# A minibinder interface on bacterial CutA

An arginine projects from a helix of the bacterial cation tolerance protein CutA, placing a positive charge beside a patch of alanines and leucines. The binding site runs from this helix across a second one and into the loop that follows it.

Target sequence: MRASHQKIVVVLVTCPTRAAAERLARALVARRLAACANVVPGLTSLFWWKGKLDRCPETLLLLKTTSAGFEPLRRAVLALHPYEVPEIIALPVSAAHPPYRRWVSSSVRAAPSA

Starting sequence of the 89-residue minibinder: HPPYLDEDAKTEEQRDAALDLRILVLNKYVELFPEAKNEESTQRVVDEVAAKAMKDPEFMKILEKYFPDGDWEEILKRITRNMIEGYLQ

Predicted starting complex, target first:
């Protein structure tokens, strides 16, 4: 496990609509910035905005990539996402089924050399 | 949610179209500047990508359908700037 610098992360991105999430998902997977994407409609988002507790429907985009792939993925999301300040959060995967981890790692483009 | 970036897009259909345009300008940017050896100013990159996009039928189909009354070159410049500013963060 110590040599597992190929650890994987789940990246959460909230999108305004299912259509936007699907567009992002397709673009990010096609560029091999994520191994796969799950589009999960039906979010209800609650937050403070301009002094009011606001509520809006959203869609959750779940992306699986490597820890090293997070920054290239984040930049691509920033380039494409319709929001001024999109939610882009990486959660470390503490344990994964080994064939699945290998599949994720092999599906994502290699990190640039230092 | 945070405010939308692309000010030209007022309807949900226009926002979807703007996202499609962002994907296309990102593709165009990578084509025109394929390696990190390009240290061009943001404005020059925006102008060059927008100029190429104005000659591309795929961009024009989207602009005709969803932004028929807009200034297409200026819309493309704004969309490209937003894309580049996000991408280079």
């Amino acid at each position: 496990m110590r040599a597992s610098h190929q650890k994987i992360v789940v990246v959460l991105v909230t999108c305004p609509t299912r259509a936007a999430a699907e567009r992002l998902a397709r673009a990010l997977v096609a560029r091999r910035l994520a191994a796969c994407a799950n589009v999960v409609p039906g979010l209800t988002s609650l937050f403070w905005w301009k002094g009011k507790l606001d509520r809006c429907p959203e869609t959750l985009l779940l992306l699986k990539t490597t820890s090293a792939g997070f920054e290239p993925l984040r930049r691509a999301v920033l380039a494409l996402h319709p929001y001024e300040v999109p939610e882009i959060i990486a959660l470390p995967v503490s344990a994964a089924h080994p064939p699945y981890r290998r599949w994720v790692s092999s599906s994502v483009r290699a990190a640039p050399s230092a | 949610h945070p405010p939308y970036l692309d000010e030209d897009a007022k309807t949900e259909e226009q926002r979807d179209a703007a996202l499609d345009l962002r994907i296309l300008v990102l593709n165009k940017y990578v084509e025109l500047f394929p390696e990190a050896k390009n240290e061009e100013s943001t404005q020059r990159v925006v102008d060059e990508v927008a100029a190429k996009a104005m000659k591309d039928p795929e961009f024009m189909k989207i602009l005709e359908k969803y932004f028929p009354d807009g200034d297409w070159e200026e819309i493309l410049k704004r969309i490209t700037r937003n894309m580049i500013e996000g991408y280079l963060q």

All structures and outcomes here are computed predictions, with nothing measured in the laboratory. Each candidate is compared with the parent sequence, the best design up to that point, and all mutations are in the binder.

## The helix end at target Ala79 and its adjoining loop

Arg22→Gln, in binder helix 1, is far less likely to bind, by the model. The arginine hydrogen-bonds to the backbone of target Ala79 and His81 and rests against Leu80. The candidate cannot be placed reliably, so its contacts are unknown. A shorter, neutral glutamine probably cannot replace a positive group at the end of a helix, where backbone carbonyls lie exposed.

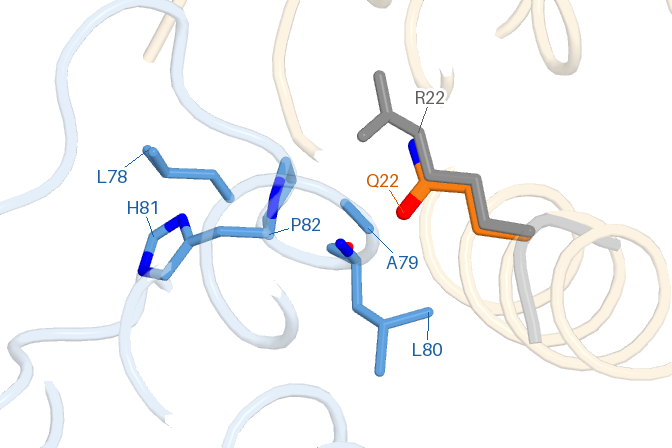
Arg22→Gln is overlaid on the parent's pose near target Ala79, Leu80 and His81, with the old side chain gray, the new one orange and target residues blue. In every panel, a dashed line is a polar contact in that particular model; a bond that most other predictions lack is treated as absent in the text.

Leu5→Val, in the binder's N-terminal loop, leaves the predicted likelihood of binding about the same, and leucine stays. Both residues make a backbone hydrogen bond with target Pro82 and touch Tyr83 and Glu84, while valine also leans on Pro82. A bond between backbones may explain why side-chain length matters little here.

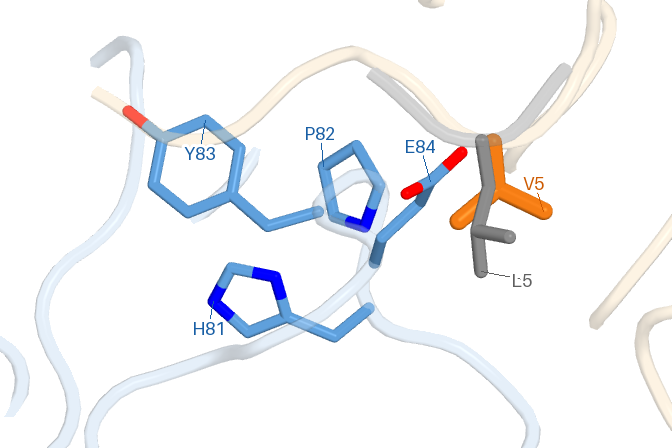
Leu5→Val is shown beside target Pro82, Tyr83 and Glu84.

With Leu26→Phe in helix 1, the model finds the binder more likely to bind, and this candidate becomes the parent sequence. Leucine touches target Arg31 and Leu80, and phenylalanine extends that reach to Ala76 and Ala79. The broad ring plausibly covers surface that the small alanines leave open. Nearby, binder Arg22 gains a hydrogen bond to the backbone of target Leu80, while binder Leu19 loses contact with that residue.

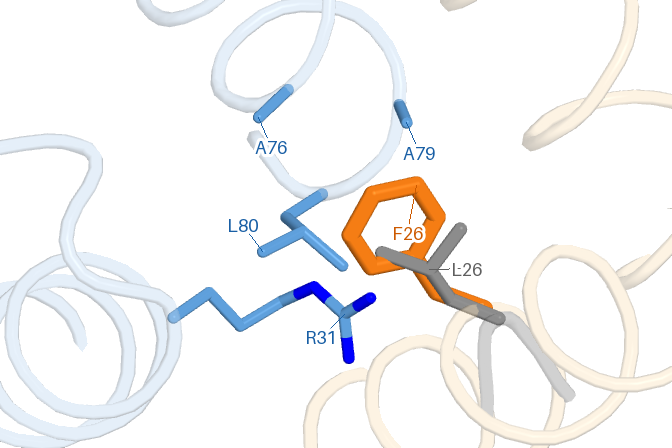
Leu26→Phe is shown among target Arg31, Ala76, Ala79 and Leu80.

## The binder's N-terminus along target Tyr83

His1→Gly is about as likely to bind as the parent sequence, by the model, and is not kept. Histidine lies against target Cys56 and Tyr83, whereas glycine only grazes them, along with Phe47 and Glu58. The terminal side chain appears to contribute little.

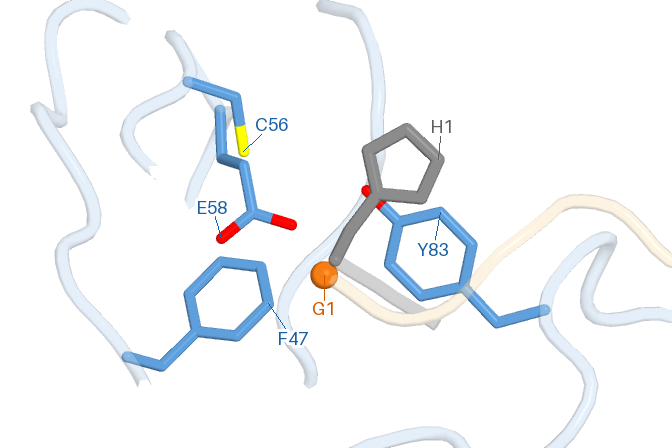
His1→Gly is shown with target Phe47, Cys56, Glu58 and Tyr83.

Pro2→Gln raises the modelled likelihood of binding and is carried forward. Proline contacts target Trp49, Tyr83 and Val85, and glutamine retains only Tyr83 and Val85. The contacts do not explain the gain.

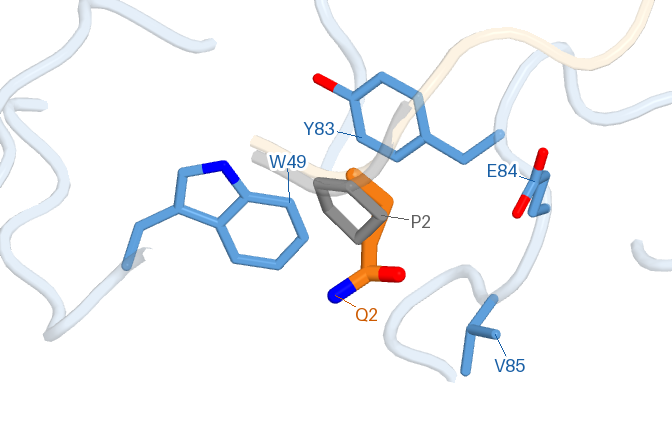
Pro2→Gln is shown near target Trp49, Tyr83 and Val85.

Leu5→Val, applied to this new parent sequence, again makes binding neither more nor less likely in the model. Valine reproduces leucine's contacts with target Pro82, Tyr83 and Glu84. Binder His1 rearranges, hydrogen-bonding through its backbone to target Glu58 and Tyr83, with no net benefit. Leucine remains.

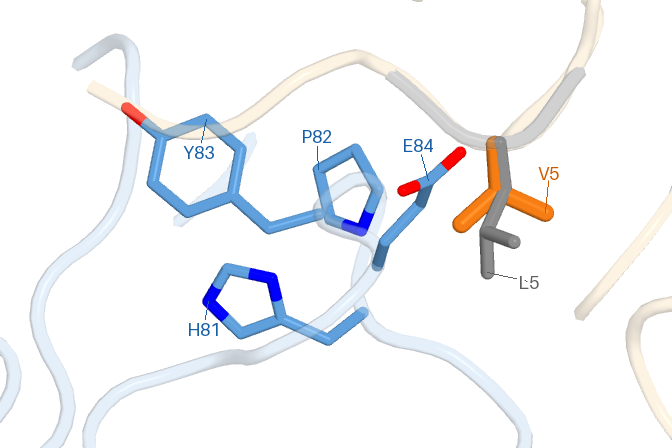
Leu5→Val is shown along the target loop from His81 to Glu84.

## The helical faces at target Arg23 and Arg75

Asp16→Trp/Asp20→Gln, in helix 1, makes the binder much less likely to bind, according to the model. Both aspartates form salt bridges with target Arg23. In their place, tryptophan lies against target Ala19 and Arg23, and glutamine offers the arginine a neutral hydrogen bond. Lost charge pairing is a likely cause, although the effects of the two mutations cannot be separated.

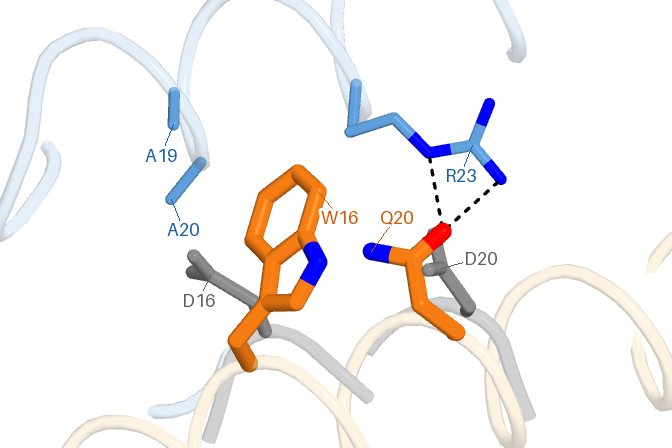
Asp16→Trp/Asp20→Gln is shown facing target Ala19, Ala20 and Arg23.

For Pro3→Arg/Tyr87→Phe, in the N-terminal loop and helix 4, the predicted chance of binding is essentially unchanged, and neither mutation is kept. Binder Arg3 preserves the backbone hydrogen bond with target Glu84 but gives up proline's packing against Trp49 and Glu84. Binder Phe87 still meets target Arg75 and Ala79, though no longer Ala76, which suggests that the tyrosine hydroxyl is dispensable.

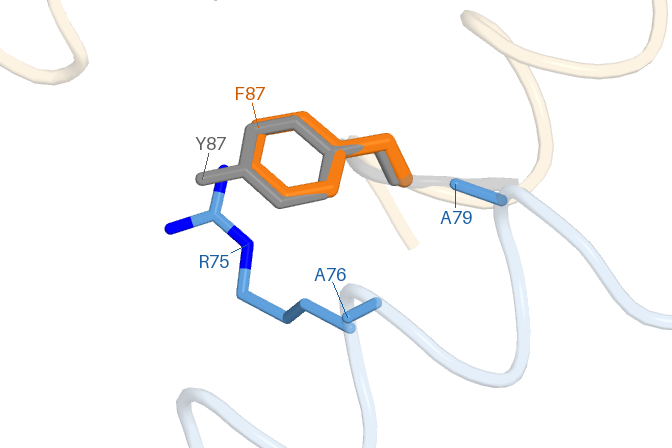
Tyr87→Phe is shown against target Arg75, Ala76 and Ala79.

## The loop around target Glu84 and the binder's helices

Glu7→Lys/Trp72→His is more likely to bind, by the model, and becomes the parent sequence. In the binder's loop, Glu7 has no stable target contact, whereas Lys7 forms a salt bridge with target Glu84. Position 72, in helix 4, makes no lasting contact with either side chain. The new charge pair is a plausible explanation, but neither mutation is tested alone.

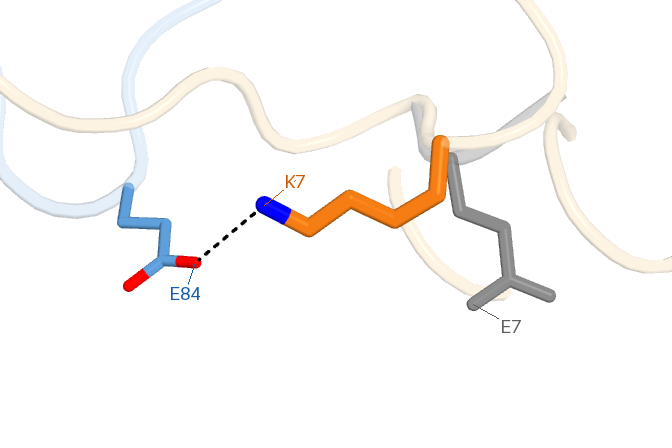
Glu7→Lys is shown with target Glu84.

Leu5→Ile has no appreciable effect on the modelled likelihood of binding and is set aside. Isoleucine keeps the backbone bond to target Pro82 and the packing against Pro82 and Glu84. It loses target Tyr83, which binder Tyr4 now touches, perhaps in compensation.

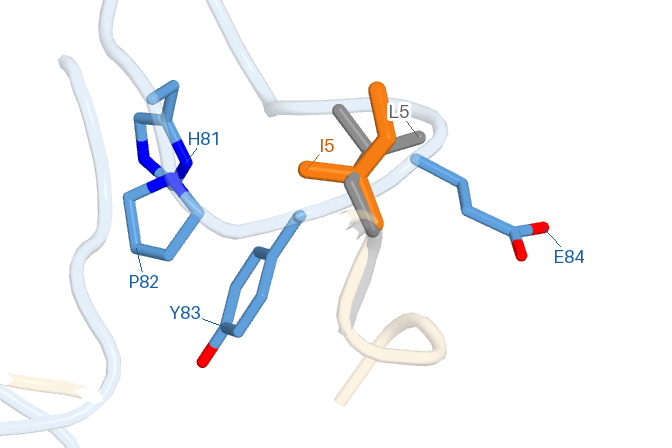
Leu5→Ile is shown next to target Pro82, Tyr83 and Glu84.

Pro3→Arg/Gly86→Ala gives a candidate that the model considers less likely to bind. Binder Arg3 keeps the backbone bond with target Glu84, leaves Trp49 for Phe47 and Tyr83, and forms a salt bridge with Glu58. Meanwhile, binder His1 loses its packing in that area. In helix 4, alanine presses on target Leu78, which glycine only brushes. Since Arg3 is tolerated in an earlier candidate, the cost may come from Ala86, the combination or the changed parent. An added salt bridge does not guarantee a gain.

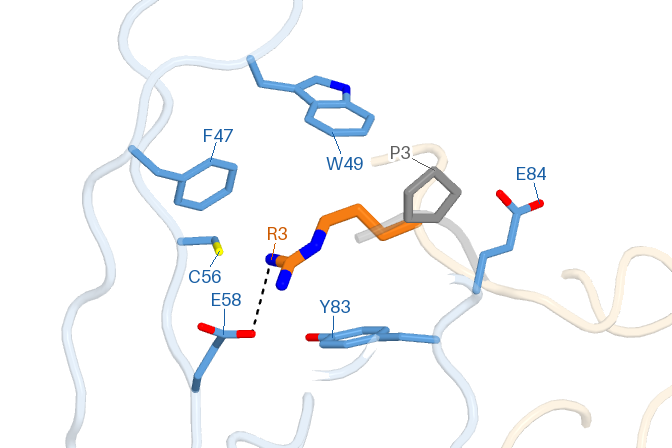
Pro3→Arg is shown among target Phe47, Trp49, Glu58, Tyr83 and Glu84.

With Leu5→Trp/Tyr87→Ala, binding is predicted to be less likely. Tryptophan retains the backbone bond to target Pro82 and adds a hydrogen bond to the Tyr83 backbone. Alanine keeps a backbone hydrogen bond to target Arg75 but loses the ring's packing against Arg75, Ala76 and Ala79. Binder Ile23, Phe26 and Asn27 also lose contacts. Either the missing ring or the added bulk in the loop could unsettle the interface.

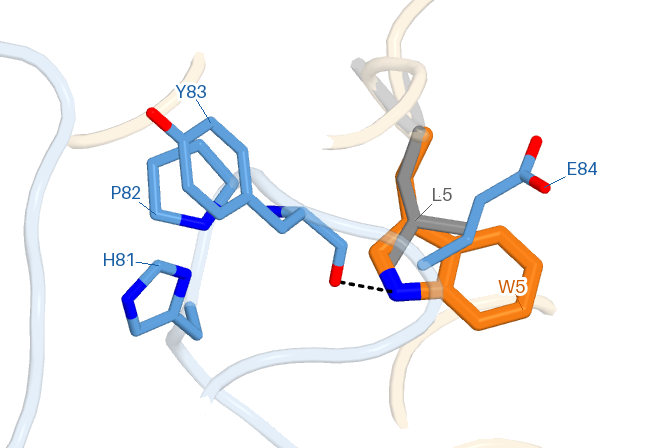
Leu5→Trp is shown beside target His81, Pro82, Tyr83 and Glu84.

Gln2→Val/Met83→Phe lowers the likelihood of binding in the model. Valine holds on to target Tyr83 but not Val85. In binder helix 4, phenylalanine touches target Ala79 just as methionine does, while binder Phe26 loses that contact. Shorter reach in the loop or crowding around Ala79 could be responsible.

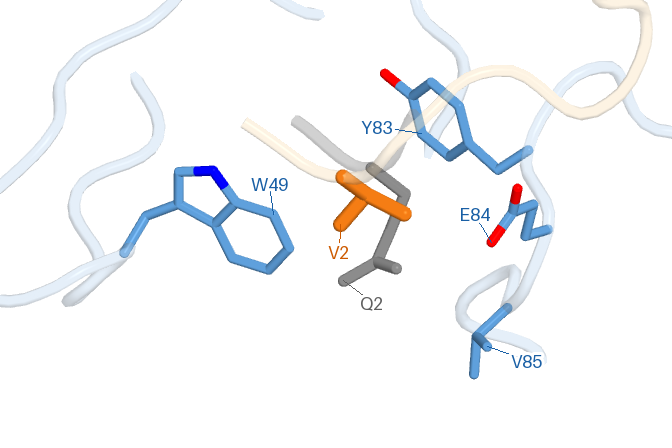
Gln2→Val is shown near target Trp49, Tyr83 and Val85.

Leu5→Val/Tyr29→Asn makes the binder more likely to bind, by the model, and both mutations enter the parent sequence. Valine keeps leucine's contacts with target Pro82 and Glu84 but loses Tyr83. Neither residue at position 29, in helix 1, steadily touches the target. Elsewhere, binder Tyr4 and Leu19 regain target Tyr83 and Leu80, respectively, as some other contacts lapse. Valine alone is neutral in earlier parents, so an indirect effect of Asn29 is plausible but unproven.

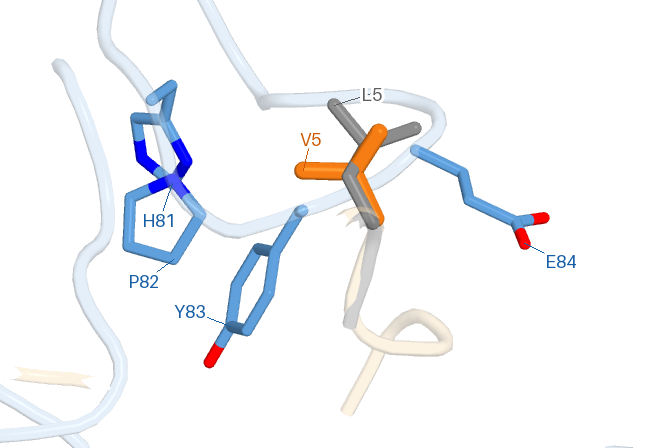
Leu5→Val is shown with target Pro82, Tyr83 and Glu84.

## The edge at target Pro16 and Thr17

Glu12→Pro/Thr80→Ile, in helices 1 and 4, is predicted to be about as likely to bind as its parent and is not adopted. Proline gives up glutamate's glancing contact with target Thr17, and binder position 80 has no stable contact before or after. Both positions seem peripheral.

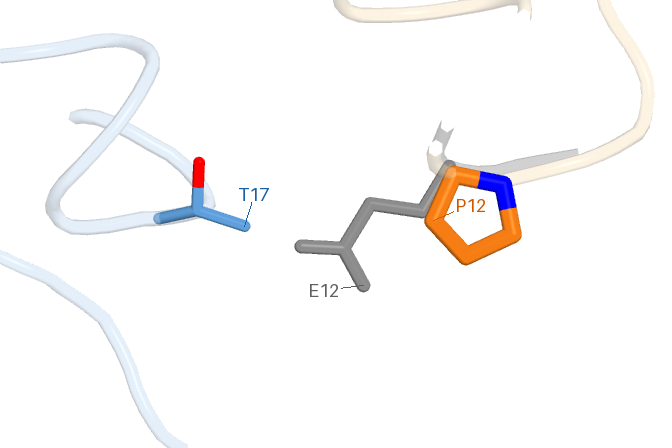
Glu12→Pro is shown near target Thr17.

Tyr4→Met/Asp16→Tyr is less likely to bind, in the model's estimate. Methionine preserves the binder loop's contacts with target Pro16, Pro82 and Tyr83. Binder Tyr16 hydrogen-bonds to target Thr17 and lies against Ala19, Ala20 and Arg23, but the salt bridge to Arg23 is gone. As with tryptophan at this position, extra packing may be a poor substitute for charge, though Met4 could also contribute.

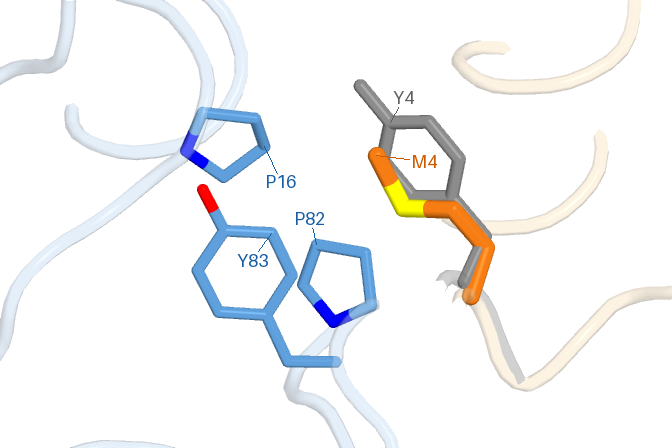
Tyr4→Met is shown among target Pro16, Pro82 and Tyr83.

## The whole interface

The best design carries Pro2→Gln/Leu5→Val/Glu7→Lys/Leu26→Phe/Tyr29→Asn/Trp72→His and is far more likely to bind than the starting sequence, by the model.

Final sequence: HQPYVDKDAKTEEQRDAALDLRILVFNKNVELFPEAKNEESTQRVVDEVAAKAMKDPEFMKILEKYFPDGDHEEILKRITRNMIEGYLQ

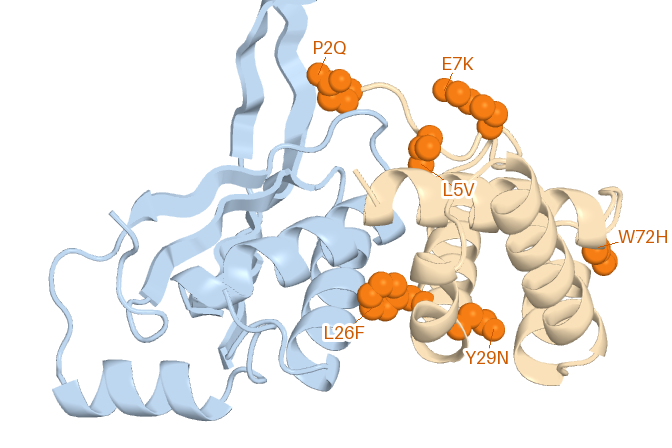
The final complex is shown with the target pale blue, the binder pale orange and the side chains that differ from the start as orange spheres.

On binder helix 1, the predictions favor arginine at position 22 to meet the target backbone near Ala79, and an aromatic ring at 26 to cover target Ala76, Ala79 and Leu80. Single mutations support both. Paired mutations suggest keeping acidic residues at 16 and 20 opposite target Arg23 and, on helix 4, an aromatic ring at 87 against target Arg75 and Ala79.

In the binder's N-terminal loop, the favored design makes backbone hydrogen bonds from positions 3 and 5 to target Glu84 and Pro82, with leucine, valine or isoleucine all acceptable at 5. Glutamine is preferred to proline at 2. Lysine at 7, facing target Glu84, is favored together with His72, and Asn29 together with Val5.

The predictions argue against replacing binder Arg22 with glutamine and, less directly, against trading the acidic residues that face target Arg23 for neutral bulk or removing the ring at binder position 87.